# Shaping a minibinder against a Brevibacillus amidase

A loop tyrosine, met by aromatic, acidic and small side chains from the binder, is the landmark of this site on N-acetylmuramoyl-L-alanine amidase from Brevibacillus. The binder is a 71-residue miniprotein with four helices. Nothing here is measured in a lab: every structure and every effect is a computed prediction.

Target sequence, possibly one domain of the enzyme: MKKQTINFSILCALLSGVTMPSLITNPTAVYASPQSQQDLVKWFKEAADEYNVPLELLISIGWVESRLNDHDGEPNNINGYGFMNLVSNPERKTLEEASEITGISIDELKTSTQSNIKGGAAILSKYQQEITENKDNSKDYKDWLEAVKLYSGADSDDISTSYAEDVFSLIENDLIDLSSEELVKPSQVDVDEYQIMAGPPELDIKWVPAHKSNYDSTKRSAKDITHLVIHVMQGTYTGSISWAQKNHGSKGASSAHYYVSDDGDITQMVDDRHIAYHARSANPYTIGIEHEGYVDEPKWFTNIMYRESAKLAAMLAYTYDIPVNRKHIKGHSEYPNQTHTDPGKYWDWDYYMKKVKVYYDKFEDDGRY

Starting binder: MKQEDLANLAIFAEKRGDDELAAQIRDNFDPDDEDEEIPGSPGSLAEAAKELYPDVSDEEIEEFIEKMRRG

Predicted starting complex, target first:
Amino acid sequence: MKKQTINFSILCALLSGVTMPSLITNPTAVYASPQSQQDLVKWFKEAADEYNVPLELLISIGWVESRLNDHDGEPNNINGYGFMNLVSNPERKTLEEASEITGISIDELKTSTQSNIKGGAAILSKYQQEITENKDNSKDYKDWLEAVKLYSGADSDDISTSYAEDVFSLIENDLIDLSSEELVKPSQVDVDEYQIMAGPPELDIKWVPAHKSNYDSTKRSAKDITHLVIHVMQGTYTGSISWAQKNHGSKGASSAHYYVSDDGDITQMVDDRHIAYHARSANPYTIGIEHEGYVDEPKWFTNIMYRESAKLAAMLAYTYDIPVNRKHIKGHSEYPNQTHTDPGKYWDWDYYMKKVKVYYDKFEDDGRY
Amino acid sequence: MKQEDLANLAIFAEKRGDDELAAQIRDNFDPDDEDEEIPGSPGSLAEAAKELYPDVSDEEIEEFIEKMRRG
């Protein structure tokens, strides 16, 4: 084994500093037209009636899974499709199951929102029938807790419970209106800096370990962690966590350290001192933070998500002596040798970095938020 | 090669038990300029790894690089 000190010439760096351009975004909500909303209501009602599922439950699941965007029939990061996120991957086959139950072709389930909604209703009804041992389906959405948890596809009880709480909260608070109004969840309400400074709760970070094939367990020192990478999942929080828990072979291996929902929930999946597979050649010196949603859909980038992610980023920056600036807290697309475009143009960097700085200063002063 | 390749090279040395060499490599990583080319350096991470460990096969080096660049 050769043991040599690195030649000083191999380590020389004489290039001028390069300033990465920041992507400035101003999120704008996108809403269906009145005519298409009437079609959506009809489609949900027909599917709910056909499969004997509560209408409000079916609508709420559709919102949670897609924010009522069919993505033009394109797959998400776990190969899920449409409003109801019907998936076809090695671990979950709800697209194939829906096709079998409904008699609708797989291609039609991928590309027709009406058919996709029927597929979701069929799957939800199947789960309820299995749980109740084929009793008549209850019309009370509150009796569907276990079926909703199964629909999430989450392996962790903490994650499936959180998913079900989101689904039921939307119903209980009447926060989904397909008729034409802008939909506002309580977790999407702007929380100004005064309320934050008045002592919001500490971070509650769940631990759900990624599959060992999705990270490198070489333990790096705290000094080696010099940057944070901001990602967008191109998918859902629950789906992304479930995906990182599975073996996808060497070519499909991926994970991040932290996963943040648009409701501000945080799950850690990889130890900070391990190397998550999230940013290619940047993996060895970074911590990856994933954010729920899609780069072209600003409705996912809620104020509560920015707030809770900024608390996380501030804690990590303090812990690892990462300077709070755009050189060291950057989007996935801003690192060398990347093919991904996230977090995209709708990520509000000025807003986010202001939040990070506020929480960093509090944490530095108090050791808490 | 780029500054960020030093972070990858340090992991390669550490996996081989060369903790002192890994630390020396990391001390030369400039986190303010991770995308900057290193003048006079080998053209690639693979070439740098081969210079440090000429007895390690090219295949083993490429497997490491593939693994570390996932995501």
């Amino acid at each position: 084994m050769k043991k040599q000190t690195i030649n000083f010439s191999i380590l020389c760096a004489l290039l001028s500093g390069v300033t990465m351009p920041s992507l400035i975004t101003n999120p704008t909500a996108v809403y269906a037209s009145p005519q298409s909303q009437q079609d959506l209501v009809k489609w949900f009602k027909e599917a709910a009636d056909e499969y004997n599922v509560p209408l409000e439950l079916l609508i709420s699941i559709g919102w949670v899974e897609s924010r009522l965007n069919d993505h033009d029939g394109e797959p998400n990061n776990i190969n899920g499709y449409g409003f109801m996120n019907l998936v076809s991957n090695p671990e979950r086959k709800t697209l194939e199951e829906a096709s079998e139950i409904t008699g609708i072709s797989i291609d039609e389930l991928k590309t027709s929102t009406q058919s996709n909604i029927k597929g979701g209703a069929a799957i939800l009804s199947k789960y309820q029938q299995e749980i109740t041992e084929n009793k008549d389906n209850s019309k009370d959405y509150k009796d569907w807790l276990e079926a909703v948890k199964l629909y999430s596809g989450a392996d962790s009880d903490d994650i499936s419970t959180s998913y079900a709480e989101d689904v039921f909260s939307l119903i209980e608070n009447d926060l989904i209106d397909l008729s034409s109004e802008e939909l506002v969840k309580p977790s999407q309400v702007d929380v100004d800096e005064y309320q934050i400074m008045a002592g919001p709760p500490e971070l509650d970070i769940k631990w759900v370990p990624a599959h060992k094939s999705n990270y490198d367990s070489t333990k790096r020192s705290a000094k080696d962690i010099t940057h944070l990478v901001i990602h967008v999942m191109q998918g859902t929080y629950t789906g992304s966590i479930s995906w990182a828990q599975k073996n996808h072979g060497s070519k499909g291996a991926s994970s991040a350290h932290y996963y943040v929902s648009d409701d501000g929930d945080i799950t850690q999946m990889v130890d900070d001192r391990h190397i998550a597979y999230h940013a290619r050649s940047a993996n060895p010196y970074t911590i990856g933070i994933e954010h729920e949603g899609y780069v072209d859909e600003p409705k996912w980038f809620t104020n509560i998500m920015y707030r809770e992610s900024a608390k996380l980023a501030a804690m990590l920056a303090y812990t690892y002596d990462i300077p709070v600036n755009r050189k060291h807290i950057k989007g996935h697309s801003e690192y060398p040798n990347q093919t991904h475009t996230d977090p995209g143009k709708y990520w509000d960097w000025d807003y986010y970095m202001k939040k990070v700085k506020v929480y960093y200063d509090k944490f530095e002063d108090d050791g808490r938020y | 090669m780029k500054q960020e390749d030093l972070a990858n090279l340090a992991i390669f040395a550490e996996k081989r038990g060369d903790d002192e060499l890994a630390a020396q490599i990391r001390d030369n990583f400039d986190p303010d300029d991770e995308d900057e080319e290193i003048p006079g350096s080998p053209g690639s991470l693979a070439e740098a790894a081969k210079e440090l460990y000429p007895d390690v096969s090219d295949e083993e080096i490429e497997e490491f690089i593939e693994k570390m660049r996932r995501g």

That tyrosine is the target's Y285, and the binder's E4, A7, F29 and E34 gather around it. Each variant is compared with the parent sequence, meaning the best design so far, and replaces it only by ranking higher.

## 1. What does E36R do in the binder's long loop?

E36R ranks lower and is set aside. The original glutamate only grazes the target's L15, S16, G17 and V18, yet with arginine the complex has no reliable predicted arrangement. Such light contact does not explain the result, though the reversed charge may disturb this very acidic binder loop.

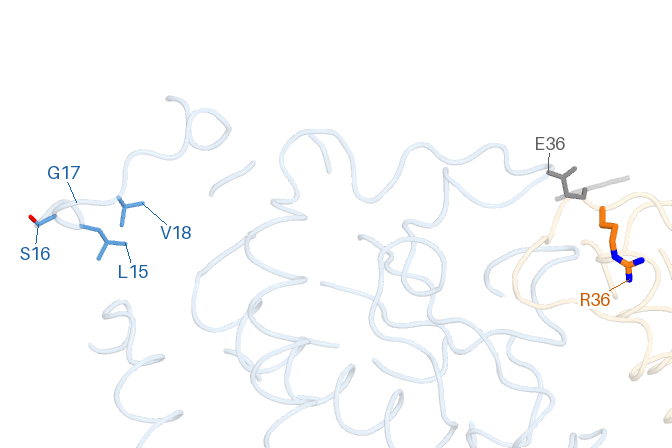
E36R beside target L15, S16, G17 and V18, with the old side chain in gray, the new one in orange and target residues in blue. In every panel, a dashed line is a polar contact in that particular model; the discussion ignores those that don't recur across predictions.

## 2. How does M1F/Q24N/R70D fare?

Predicted binding is weaker with M1F/Q24N/R70D, so the parent sequence stays. The variant cannot be placed on the target with confidence. In the parent sequence, M1 just brushes target I10 and Q24 has no lasting partner.

R70, near the binder's C-terminus, does far more. It lies against target S250 and Y277 and hydrogen-bonds to the backbones of S250, R280 and N283. A short, acidic aspartate could hardly reproduce that reach, which makes R70D the likeliest cause, although it is not tested alone.

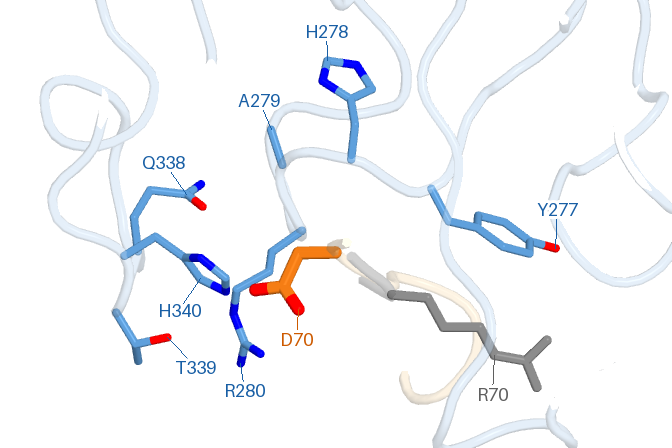
R70D, with the variant laid onto the earlier design's pose, near target Y277, H278, A279, R280 and H340.

## 3. What happens with M1V at the N-terminus?

M1V ranks about level with the parent sequence and is not kept. The faint contact between methionine and target I10 disappears with the shorter valine, and the binder shifts position. That contact appears to contribute little.

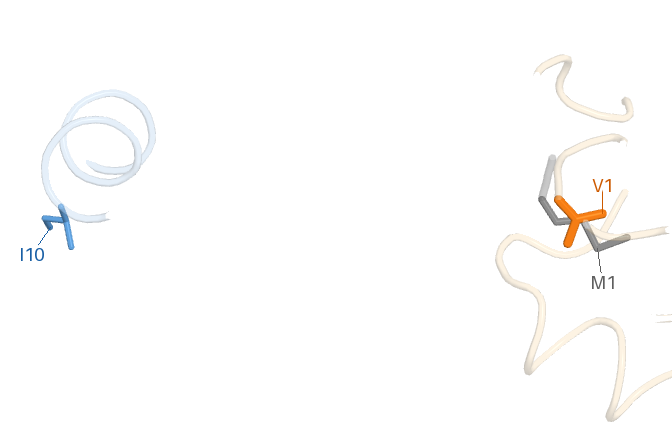
M1V near target I10.

## 4. What is the effect of L52Q in helix 3?

Computed binding is essentially unchanged by L52Q, and leucine stays. The binder's L52 rests against target I6, while the polar glutamine, only a little longer, finds no stable partner. This hydrophobic contact seems dispensable here.

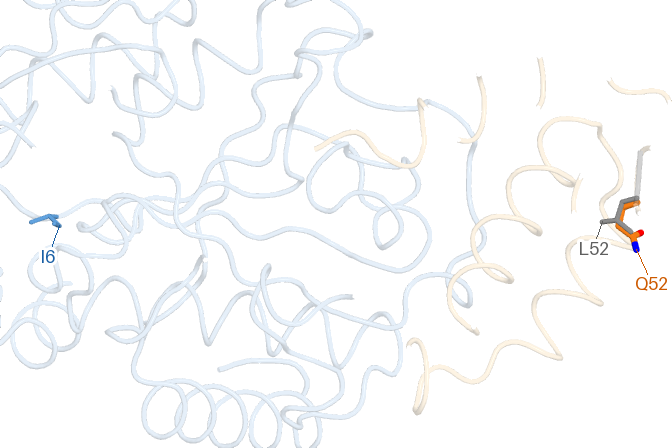
L52Q near target I6.

## 5. How does R69N affect the end of helix 4?

R69N is predicted to stabilize the complex and becomes the parent sequence. Arginine lies against target R280 and S281. Asparagine keeps the S281 contact and adds a hydrogen bond to target N337. A compact, neutral amide plausibly suits this polar spot better than a positive charge next to the target's own arginine.

The binder also resettles. Its R26 gains contact with target K223 and its F29 with T226, while its I11 leaves target T218 and its K67 loses a salt bridge to D216. The gain may therefore be more than local.

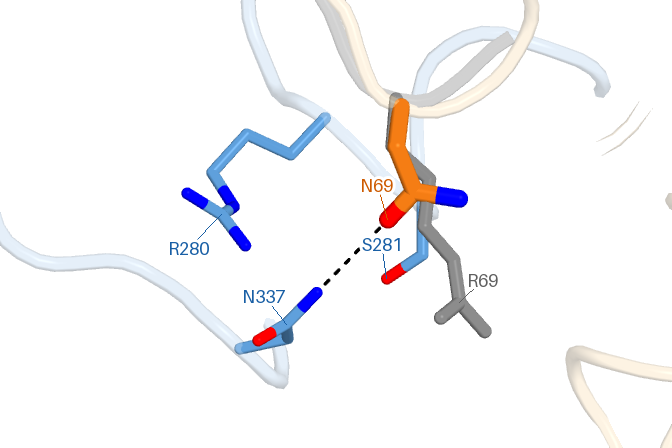
R69N with target R280, S281 and N337.

## 6. What follows from N8Y in helix 1?

N8Y is expected to hurt and is dropped. The binder's asparagine hydrogen-bonds to the backbone of target S281 and touches P284. Tyrosine leans on both residues but makes no such bond.

Elsewhere, binder K15 loses its salt bridge to target D216 and its hydrogen bond to T218, and binder N69 trades N337 for the S281 backbone. New contacts from binder I11 to target R220 and binder R26 to target S221 apparently do not compensate. The bulky ring may push helix 1 away from its polar partners.

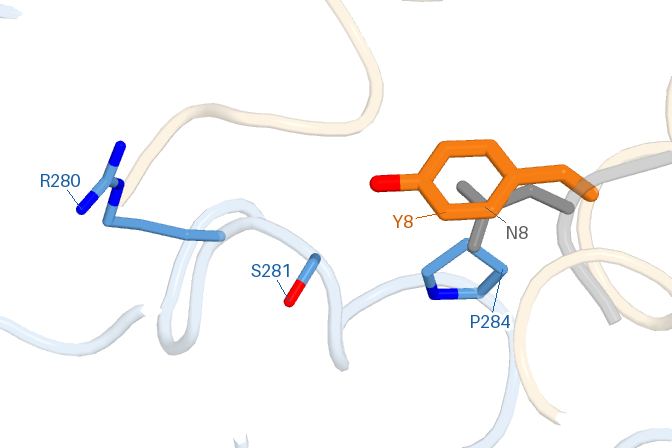
N8Y with target R280, S281 and P284.

## 7. What comes of the charge reversal E14K?

Computed binding goes up with E14K, which joins R69N in the parent sequence. The helix 1 glutamate sits close to target D224, one negative charge beside another. Lysine instead lies along target T218 and hydrogen-bonds to the backbone of K219.

Relief of that repulsion and the new contacts probably both matter. The variant comes out ahead even though binder F29 loses touch with target T226, and binder M68 with I275 and P284.

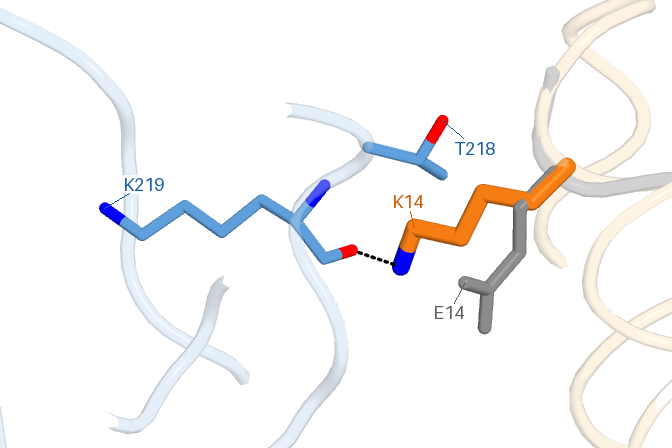
E14K with target T218 and K219, the old binder laid onto the new pose.

## 8. What does A49I do in helix 3?

A49I makes no appreciable difference to the ranking and is not adopted. Neither alanine nor isoleucine holds a contact with the target, so the added hydrophobic bulk seems to have nothing to work on.

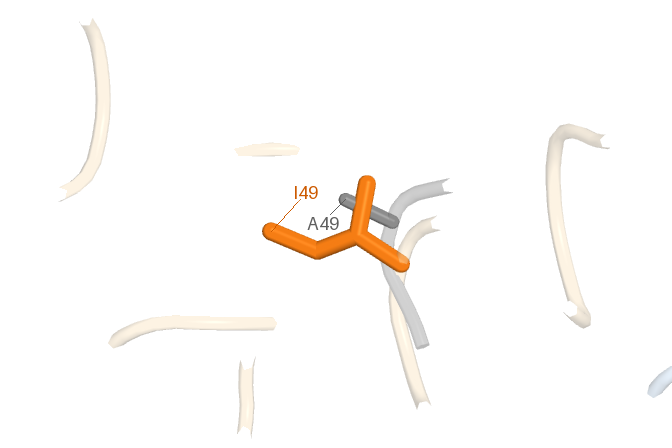
A49I, with no target residue close enough to be drawn.

## 9. How does N8Q/A10S/A49I compare?

Predicted binding stays about the same with N8Q/A10S/A49I, leaving the parent sequence in place. In helix 1, Q8 keeps the contact with target P284 but loses the bond to the S281 backbone, and S10 comes just within reach of target D224. I49 again has no partner.

Binder M68 and N69 gain contacts with target I275 and S281, respectively. Against that, N69 loses its bond to N337, and binder R26 gives up its salt bridge to D224 and sits near the target's positive K223. These changes may roughly cancel.

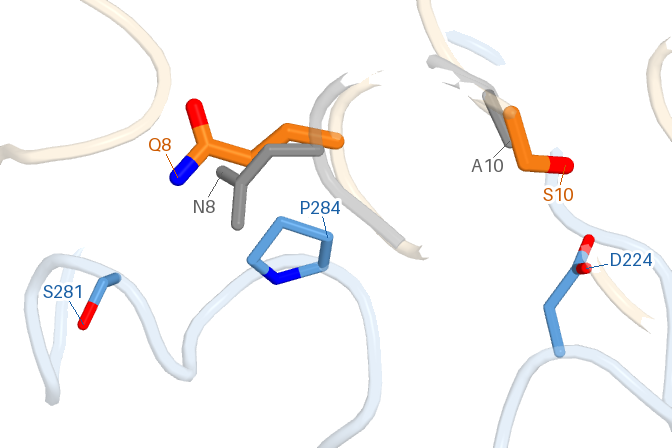
N8Q and A10S with target D224, S281 and P284.

## 10. What happens when L52Y brings a ring to helix 3?

L52Y ranks lower, so leucine remains. In the current parent sequence, L52 has no persistent target contact, and tyrosine makes none either. The only gain is between binder M68 and target P284. The contacts do not explain the decline, though the larger ring may fit poorly around helix 3.

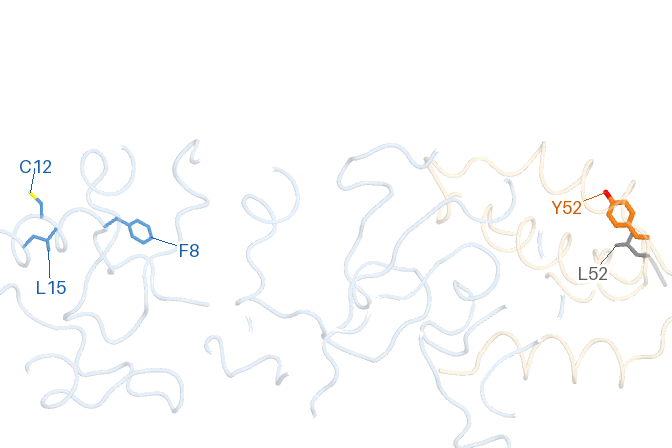
L52Y near target F8, C12 and L15.

## 11. What does the added hydroxyl of F29Y change?

F29Y is predicted to destabilize the complex and is not carried forward. In the binder's long loop, phenylalanine sits against target Y285, whereas tyrosine contacts T226 instead. Binder M68 regains target I275 and P284, yet the variant still falls behind. The hydroxyl may be hard to accommodate, steering the ring away from its aromatic partner.

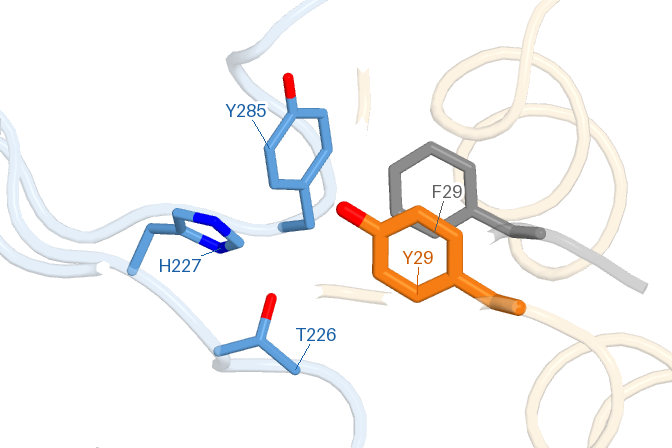
F29Y with target T226, H227 and Y285.

## 12. What about F29A at the same position?

F29A is expected to hurt, and phenylalanine stays. Alanine is too short to reach target Y285 and picks up nothing else. Both substitutions at this position lose Y285 and rank lower, which suggests that the ring-to-ring contact is what counts.

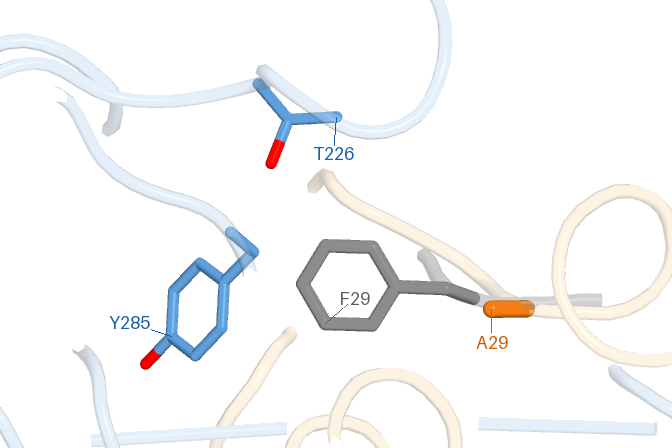
F29A with target T226 and Y285.

## 13. How does the complex respond to L52R?

Predicted binding is far weaker with L52R, which is discarded. Neither leucine nor arginine has a stable target partner, but the binder moves on the target. The contacts leave the size of the drop unexplained.

Glutamine is tolerated here in an earlier parent sequence, while tyrosine and arginine are not in this one. Size may be the limit, with arginine's charge an extra burden beside a largely hydrophobic stretch of the target.

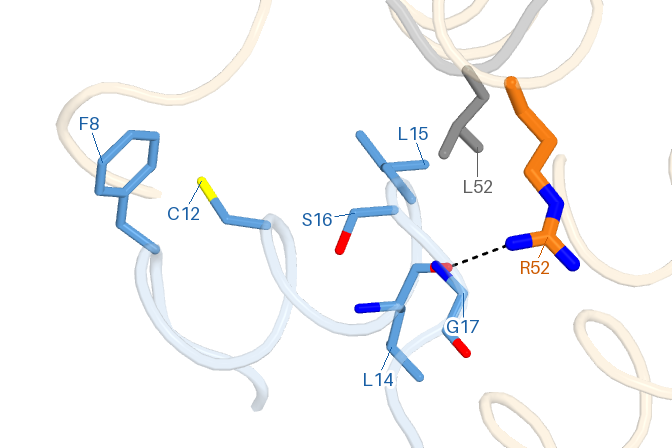
L52R near target F8, C12, L14, L15, S16 and G17.

## 14. What is the effect of D18A between helices 1 and 2?

D18A leaves computed binding roughly where it is and is not retained. Neither side chain engages the target consistently, so this loop charge appears unimportant to the interface. Binder M68 gains contact with target I275, without evident benefit.

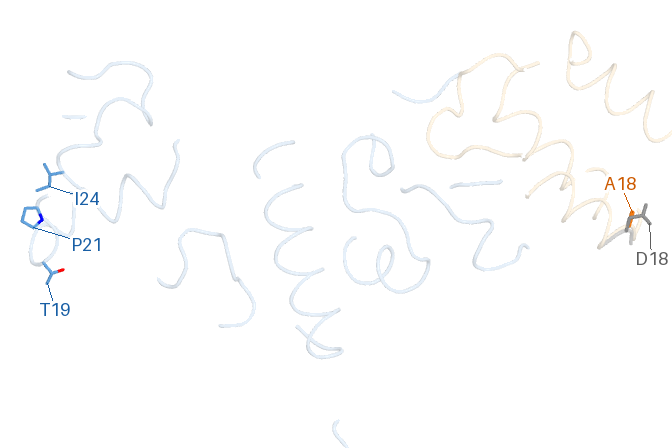
D18A near target T19, P21 and I24.

## 15. How does N8Q/R16K/D55E turn out?

Computed binding goes down with N8Q/R16K/D55E, and the parent sequence stands. Q8 again keeps target P284 and loses the S281 backbone bond. Binder positions 16, in helix 1, and 55, in a loop, keep their charges and have no regular target contact before or after.

The binder shifts, bringing its M68 against target I275 and its N69 against S281. The contacts offer no clear cause, and no single mutation can be blamed.

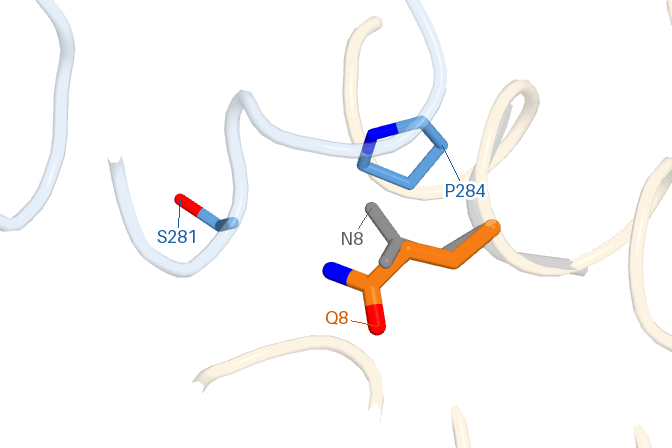
N8Q with target S281 and P284.

## 16. What does Q3H/N8Q/A10S do to helix 1?

Q3H/N8Q/A10S ranks higher and becomes the parent sequence. Where Q3 has no lasting partner, the histidine ring settles against target L15. Q8 touches target P284 without the S281 bond, and S10, like the alanine before it, holds no contact. Binder E4 gains a hydrogen bond to target N337 as binder N69 loses its own. N69 also gains contact with target S281, and binder D33 with G17.

Since N8Q/A10S brings no gain alongside A49I, Q3H is a plausible contributor, but no variant isolates it.

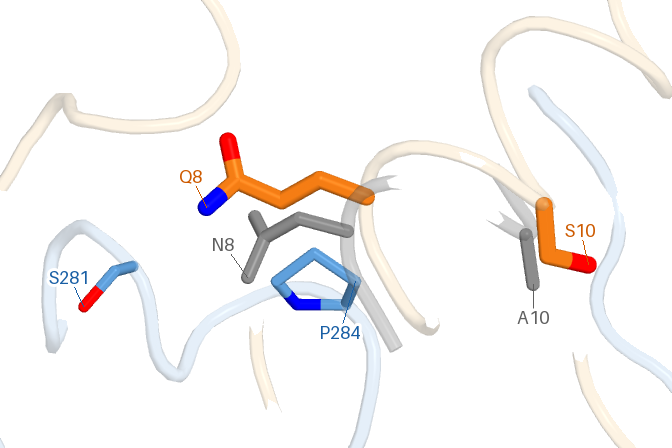
N8Q and A10S with target S281 and P284.

## What does this target want from a binder?

The best design carries Q3H/N8Q/A10S/E14K/R69N. It ranks far higher than the start, and its interface is predicted with confidence.

Final binder: MKHEDLAQLSIFAKKRGDDELAAQIRDNFDPDDEDEEIPGSPGSLAEAAKELYPDVSDEEIEEFIEKMNRG

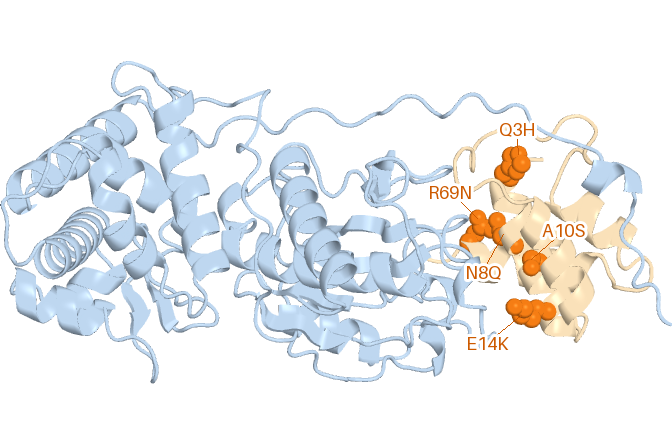
The whole final complex, with the target in pale blue, the binder in pale orange and side chains that differ from the start as orange spheres.

The predictions favor phenylalanine at binder position 29 against target Y285, in preference to tyrosine or alanine. The binder's E4, A7 and E34 also surround that ring, with E4 hydrogen-bonding to target S281, Y285 and N337, and E34 pairing with K330. These three are never mutated, so their support comes from the modelled contacts alone.

Near the target's acidic D216 and D224, the predictions favor positive side chains. In the final complex, binder K14 and R26 form salt bridges with D224, and K15 with D216. Beside target R280 and S281, they favor a small, neutral amide at binder position 69. The long side chain of binder R70 appears worth keeping against target S250 and Y277, and histidine at position 3 against target L15, though neither is tested alone.

They disfavor an acid at binder position 14, tyrosine at 8, arginine at 36 or 69, and large side chains at 52, especially arginine. Single mutations at binder positions 1, 18 and 49, which have little or no target contact, bring no predicted gain.